# Pairing a minibinder with the strand edge of a TPM domain

An exposed β-strand offers a binder backbone hydrogen bonds, but water already satisfies them. To replace that water profitably, a binder must also suit the greasy and charged side chains on either side. Here an 89-residue minibinder faces that problem on a TPM domain-containing protein from Bacteroidota.

Target sequence: MSDYIRSLLSEEQEQNLVDAITQAELQTSGEIRIHLEKSTGKYSAENRAKHWFGKLQMHKTAEKNGVLFYLAIQDRRLALWSGEGINEKVPDNFWQEIIDVMIAEFKEGHFSEGLIAGVEKTGKALGEFFPRKNDDVDELSNEISKG

Starting binder: MRRRLTIVISVFVDEDGDVGVELRVRSSRELIRAVFWPPDYDPRNSRRVFESRFDVEVEDDDEFDDVLDEFERFAEAVAREVARRARRR

Folding the sequences together gives this model.
């Protein structure tokens, strides 16, 4: 299972993605995390995203403004789970453009590029609603979660 | 604890007839947005051809999980029908 994901993201690409998360979080108090799996198995992508949002304790951030990008790569399924704080402030179409850019990159086989684009756009867009304060503390690890 | 969910299924067709699917699940606390895409689907050249809203109550997290799984399967079935009809053109 982990070998499949490693075949899609080199060590350099993974580090670039971690760096992109770090940079995006400089623009917002929101926490951004990624979980990658080969497949959802017998569950829906929504169910898997819900599960990993809880496992990564993203519901416990101070402003409840965590965002999880869940990707089941072989199944071509992306699920985005956003916390209560975000849901109260953003319009219904807030995520549509971000997701469309990611899928367009995935169509071309550019998985790391699509993930980086999603993270970068999320940080910029969330910065308008949840700007980073000078004394904010990173509450979660930026490492990529892999199933 | 009983929770109310709003589930919206949207189906999109691109200029080549490839179909993308979006599921939006909103509760009082969370928003889930899931997207399925076939290899050649281009969201930048797509249009929405189907959208339906469902309001569902769930008794607990286990039922919530079941509803997520059930509605994903339903959305896939809708997308397959849309794709089948698009190929007839």

All structures are predicted, and each mutation's effect is judged from the modelled interface rather than measured.

The binder's third strand pairs with the target's strand, flanked by loops, the second strand and a helix. Each variant is compared with the baseline, the best design so far, and its mutations are carried forward only if it improves on that design. Residues belong to the binder unless assigned to the target.

## The paired strand and the helix beside it

The first variant combines Glu22Gln, Leu31Arg and Glu76Val. Glu22, on the second strand, has no steady partner, Leu31 pairs backbones with target Ser82, and helical Glu76 forms a salt bridge with target Arg77. Predicted stability is essentially unchanged. Arg31 gains a salt bridge to target Asp92 while Val76 gives one up, so the effects may cancel.

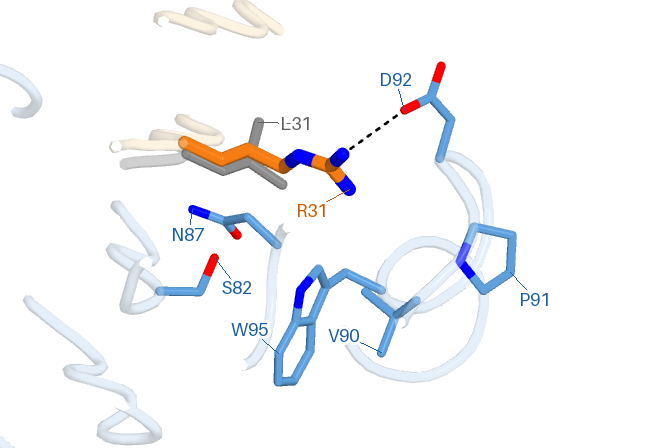
Leu31Arg near target Ser82, Asn87 and Asp92, with the old side chain gray, the new one orange and target residues blue. Here and below, any dashes link polar atoms that lie close in one sampled model; some don't hold up in repeat predictions, and the text doesn't count them.

Ile32Val and Glu72Asp each remove one carbon. Ile32 rests against target Glu46 and Trp81, while helical Glu72 bridges to target Arg77 close to the like-charged target Glu46. The pair is predicted to stabilize the complex and becomes the baseline. Both residues keep these neighbors, although position 72 loses a hydrogen bond to target Ala45. Shorter side chains may let the surfaces settle together more comfortably.

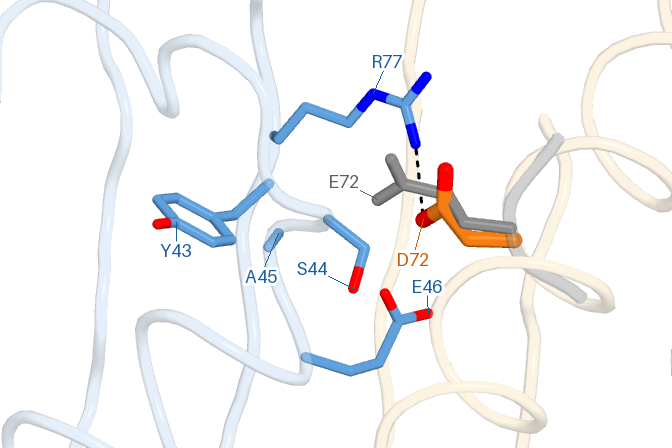
Glu72Asp beside target Ser44, Glu46 and Arg77.

Leu31Asn and Trp37Asp alter both ends of the paired strand. Leu31 bonds to target Ser82, and Trp37 pairs with target Arg76 while nestling against target Leu71, Leu78, Ile103 and Phe106. The result is computed to be unfavorable. Both positions lose their backbone pairing, and Asp37 finds no lasting partner, probably because a small acid cannot replace a broad ring on a nonpolar surface.

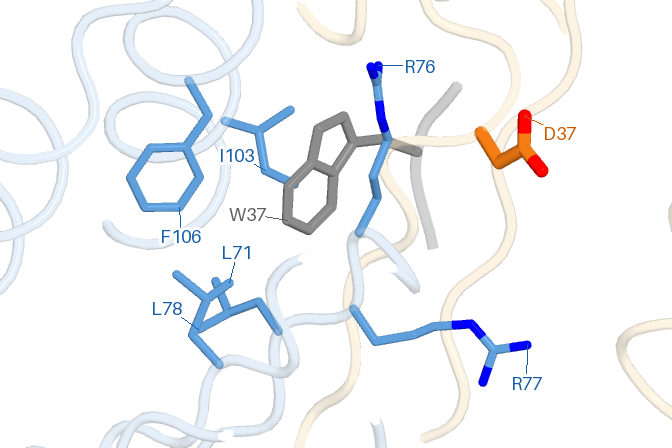
Trp37Asp among target Leu71, Leu78, Ile103 and Phe106.

Val35Glu comes with Pro43Thr. Mid-strand Val35 lies against target Ile99 and Ile103, and Pro43, in the following loop, against target Asp100, Ile103 and Ala104. This variant is predicted to destabilize the complex severely, and the binder can no longer be placed reliably. Burying a charge between isoleucines is a plausible cause, though losing the proline may contribute.

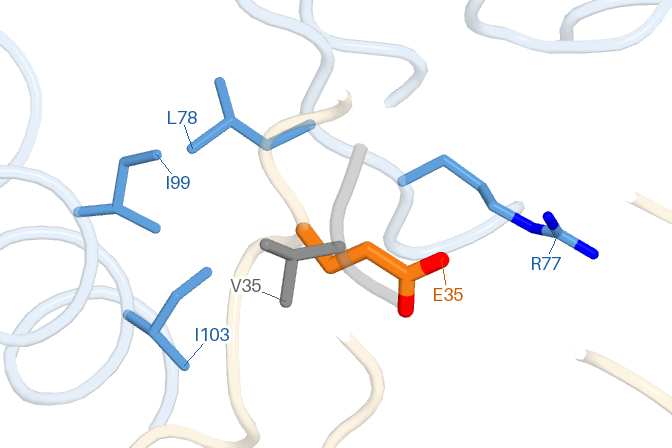
Val35Glu, overlaid on the baseline's pose, near target Leu78, Ile99 and Ile103.

Val32Ile restores the larger residue against target Glu46 and Trp81, while Asp69Glu lengthens a helix residue that hydrogen-bonds to target Ser44 and Asn47. The computed effect is neutral. These contacts survive and Glu69 also reaches target Tyr43, suggesting room for both additions.

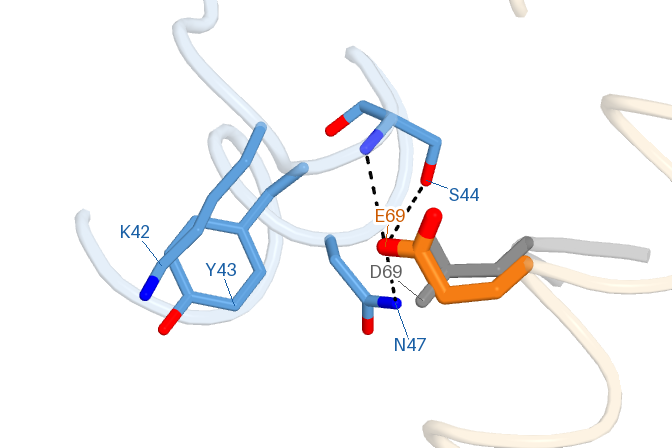
Asp69Glu beside target Tyr43, Ser44 and Asn47.

## The flanking loops and their neighbors

Leu31Phe and Asp42Tyr introduce rings where Leu31 pairs with target Ser82 and loop residue Asp42 leans on target Lys107. Together they are predicted to destabilize the complex. Phe31 gains contact with target Asn87 and Trp95, but Arg33 loses its bond to target Asp92, and Arg44 leaves target Ala104. The extra bulk may displace these neighbors.

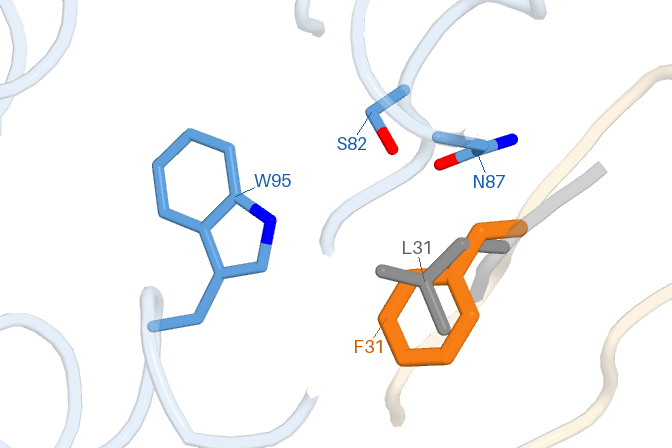
Leu31Phe near target Ser82, Asn87 and Trp95.

Arg29Asp reverses a loop charge touching target Glu84, and Val35Ile enlarges the residue on target Ile99 and Ile103. Predicted stability hardly moves. Ile35 keeps the same partners, while Asp29 pairs backbones with target Glu84, perhaps offsetting the repulsion between the two acids.

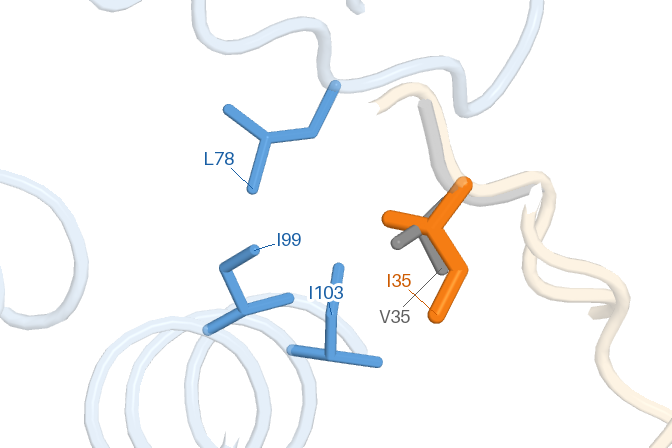
Val35Ile against target Leu78, Ile99 and Ile103.

Asp42Ser and Asp72Glu change the acids that meet target Lys107 and Arg77, respectively. The combination is computed to be strongly unfavorable. Both partners remain, but Leu31 loses one bond to target Ser82, and Arg44 leaves target Ala104. The longer acid may shift the binder, and Ser42 offers the lysine no charge, but the contacts do not explain so large a loss.

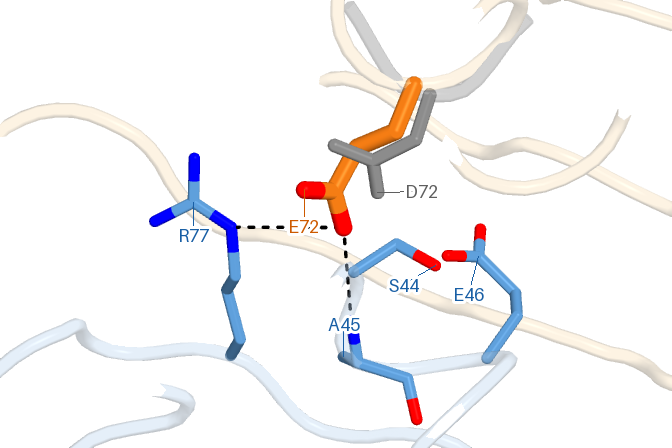
Asp72Glu near target Ala45, Glu46 and Arg77.

Next come Glu30Ser, Tyr41Trp and Asp72Ser. In the loops, Glu30 touches target Trp81 and Tyr41 grazes target Ile103 and Lys107; Asp72 lies by target Glu46 and Arg77. The set is computed to be neutral. Ser72 trades its salt bridge and the nearby repulsion for a hydrogen bond to target Glu46, possibly an even exchange. Ser30 keeps its contact, and Trp41's backbone bonds to target Lys107.

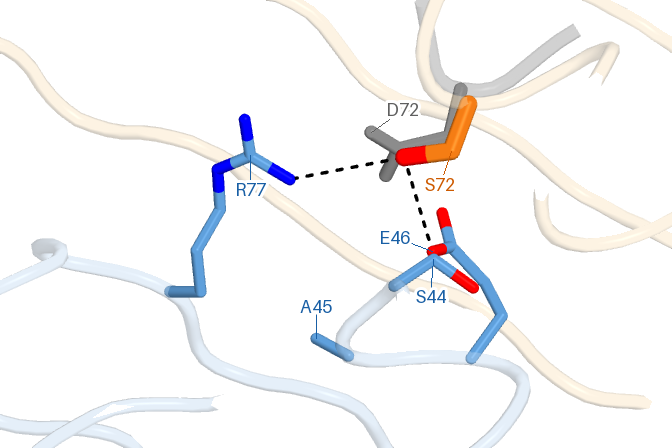
Asp72Ser beside target Glu46 and Arg77.

## The helix face and the middle of the sheet

Arg24Phe, Tyr41Lys and Leu68Met replace two residues that only skim the target, plus helical Leu68, which covers target Glu46 and Asn47. They are predicted to destabilize the complex. Phe24 now lies on target Asp92, and Met68 loses target Asn47. Lys41 may be repelled by target Lys107, but contacts also slip at Arg33, Asp42 and Pro43, leaving the cause unclear.

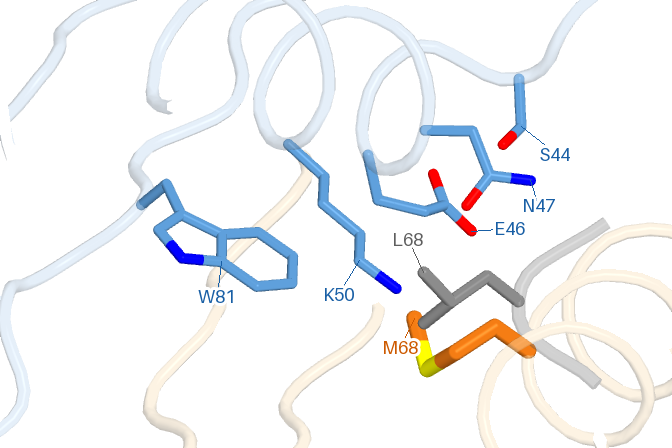
Leu68Met near target Glu46, Asn47 and Lys50.

Arg33Lys joins the helix mutations Asp65Gln and Leu68Asn. Arg33 bonds to the backbone of target Asp92 and lies along target Trp95 and Ile99, Asp65 bridges to target Lys50, and Leu68 covers target Glu46 and Asn47. The computed outcome is highly unfavorable. Lys33 exchanges target Asp92 and Trp95 for a bond to target Gln96, and Asn68 bonds to target Asn47. These gains may not repay the helix's lost salt bridge and nonpolar cover.

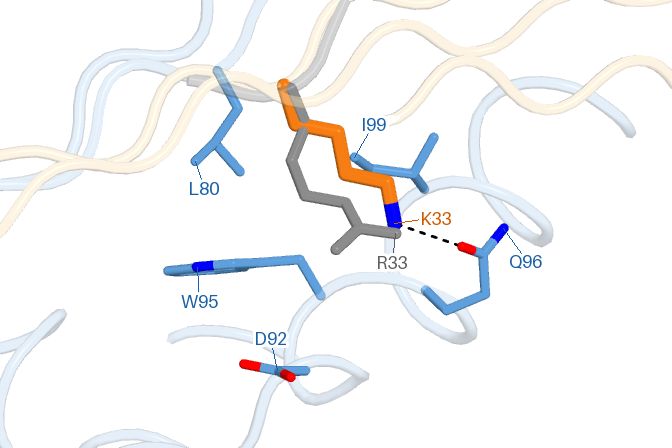
Arg33Lys among target Asp92, Trp95, Gln96 and Ile99.

Leu31Gln and Ala34Ser add polar groups to the strand, where Leu31 pairs with target Ser82 and Ala34 touches target Glu46 and Ala79. The change is computed to be favorable, and both mutations enter the baseline. With the old contacts intact, Gln31 hydrogen-bonds to target Asn87 and Ser34 to target Glu46. Either or both may help by satisfying a nearby polar group.

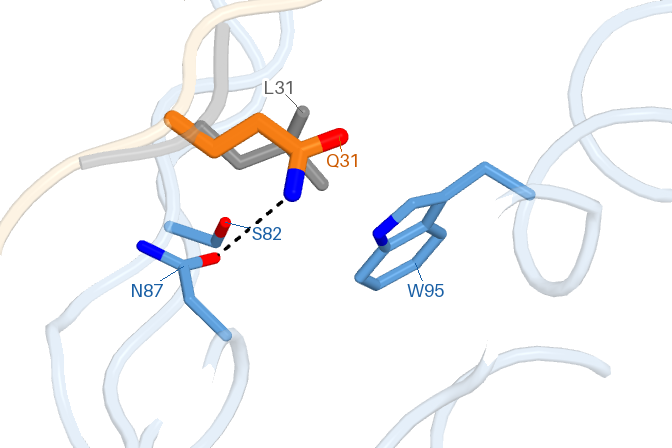
Leu31Gln beside target Ser82, Asn87 and Trp95.

Val32Leu and Val35Ile enlarge two strand valines, the first on target Glu46 and Trp81, the second on target Ile99 and Ile103. This is predicted to destabilize the complex. Ile35 trades target Ile99 for target Leu78, and helix contacts rearrange. Since Ile35 appears tolerated in an earlier variant, crowding by Leu32 is the likelier cause.

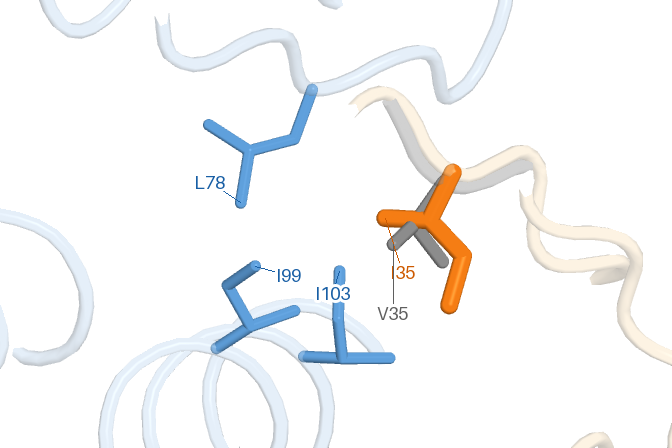
Val35Ile near target Leu78, Ile99 and Ile103.

Glu22Leu, Val35Ser and Asp40Tyr alter the valine on target Ile99 and Ile103, along with Glu22 and Asp40, which brush target Gln96 and Lys107, respectively. The variant is computed to be unfavorable. Leu22 settles on target Gln96, but Ser35 keeps only its backbone pairing, suggesting that nonpolar contact with the isoleucines matters.

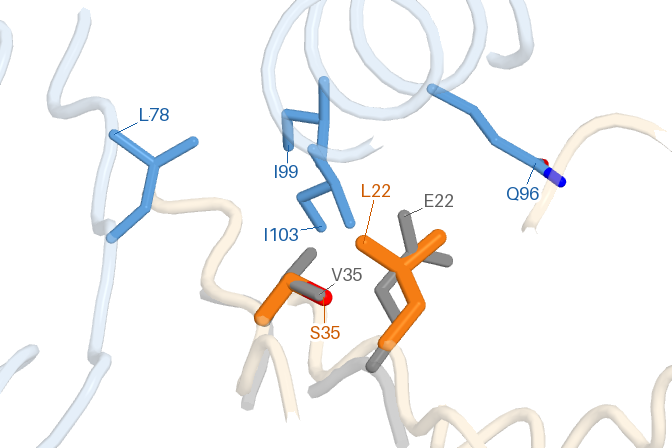
Val35Ser and Glu22Leu near target Leu78, Gln96, Ile99 and Ile103.

Val32Ile and Asp72Glu return two neighbors of target Glu46 to their starting identities. The reversal is predicted to destabilize the complex. Glu72 regains its bond to target Ala45, while Phe64 leaves target Trp81 and Asp65 loses a bond to target Asn47. Ile32 also occurs in a neutral variant, whereas both variants restoring Glu72 lose ground, which implicates the longer acid.

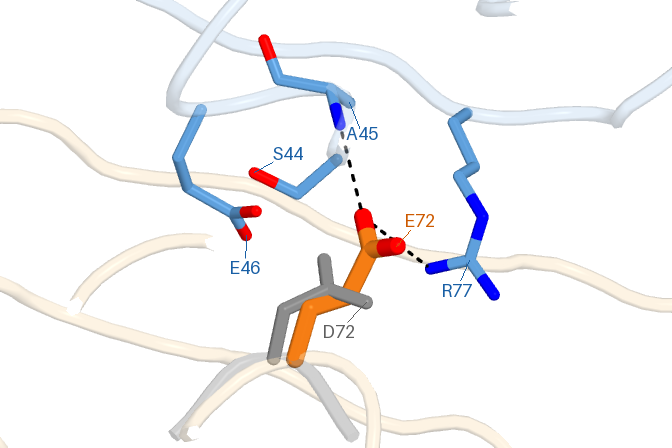
Asp72Glu among target Ser44, Ala45, Glu46 and Arg77.

Glu22Ser, Arg33Gln and Phe36Met span the second and third strands. Glu22 grazes target Gln96, Arg33 contacts target Asp92, Trp95 and Ile99, and Phe36 lies over target Asp75 through Arg77. The trio is predicted to stabilize the complex and is kept. Ser22 and Gln33 both hydrogen-bond to target Gln96, which may outweigh Gln33's loss of target Asp92 and Trp95. Met36 retains only target Arg77. No single mutation can be credited.

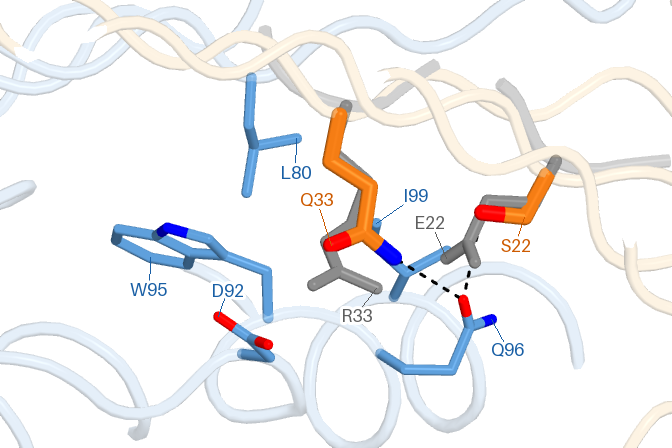
Arg33Gln and Glu22Ser near target Asp92, Trp95, Gln96 and Ile99.

## The interface as a whole

The best design carries Glu22Ser, Leu31Gln, Ile32Val, Arg33Gln, Ala34Ser, Phe36Met and Glu72Asp. Its interface is confidently modelled and computed to be far more favorable than the starting one.

Final binder: MRRRLTIVISVFVDEDGDVGVSLRVRSSREQVQSVMWPPDYDPRNSRRVFESRFDVEVEDDDEFDDVLDEFDRFAEAVAREVARRARRR

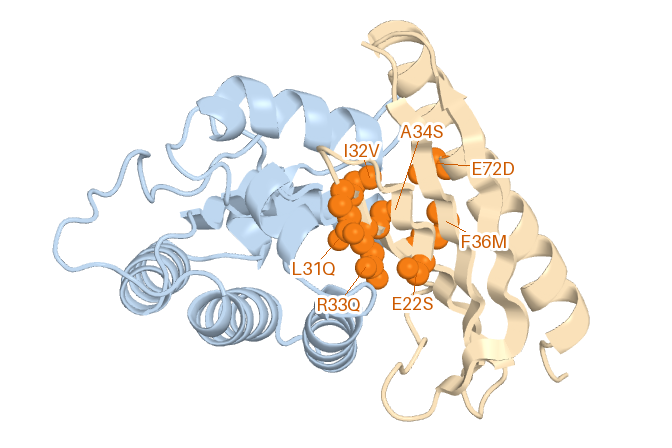
The final complex, with the target pale blue, the binder pale orange and mutated side chains as orange spheres.

The predictions favor a strand whose positions 31, 33, 35 and 37 pair with the target's backbone, with valine or perhaps isoleucine at 35 and tryptophan at 37 covering the nonpolar patch around target Ile103. Nearby, they favor neutral hydrogen-bonding groups: Gln31 by target Asn87, Ser34 by target Glu46, and Ser22 and Gln33 by target Gln96. On the helix side, they favor compact Val32 and Asp72, with Leu68 retained and Asp65 facing target Lys50.

They disfavor polar residues at 35, an acid at 37, leucine at 32, glutamate at 72, and rings at 31 and 42 together. Because every variant combines mutations, each single-position preference remains an inference.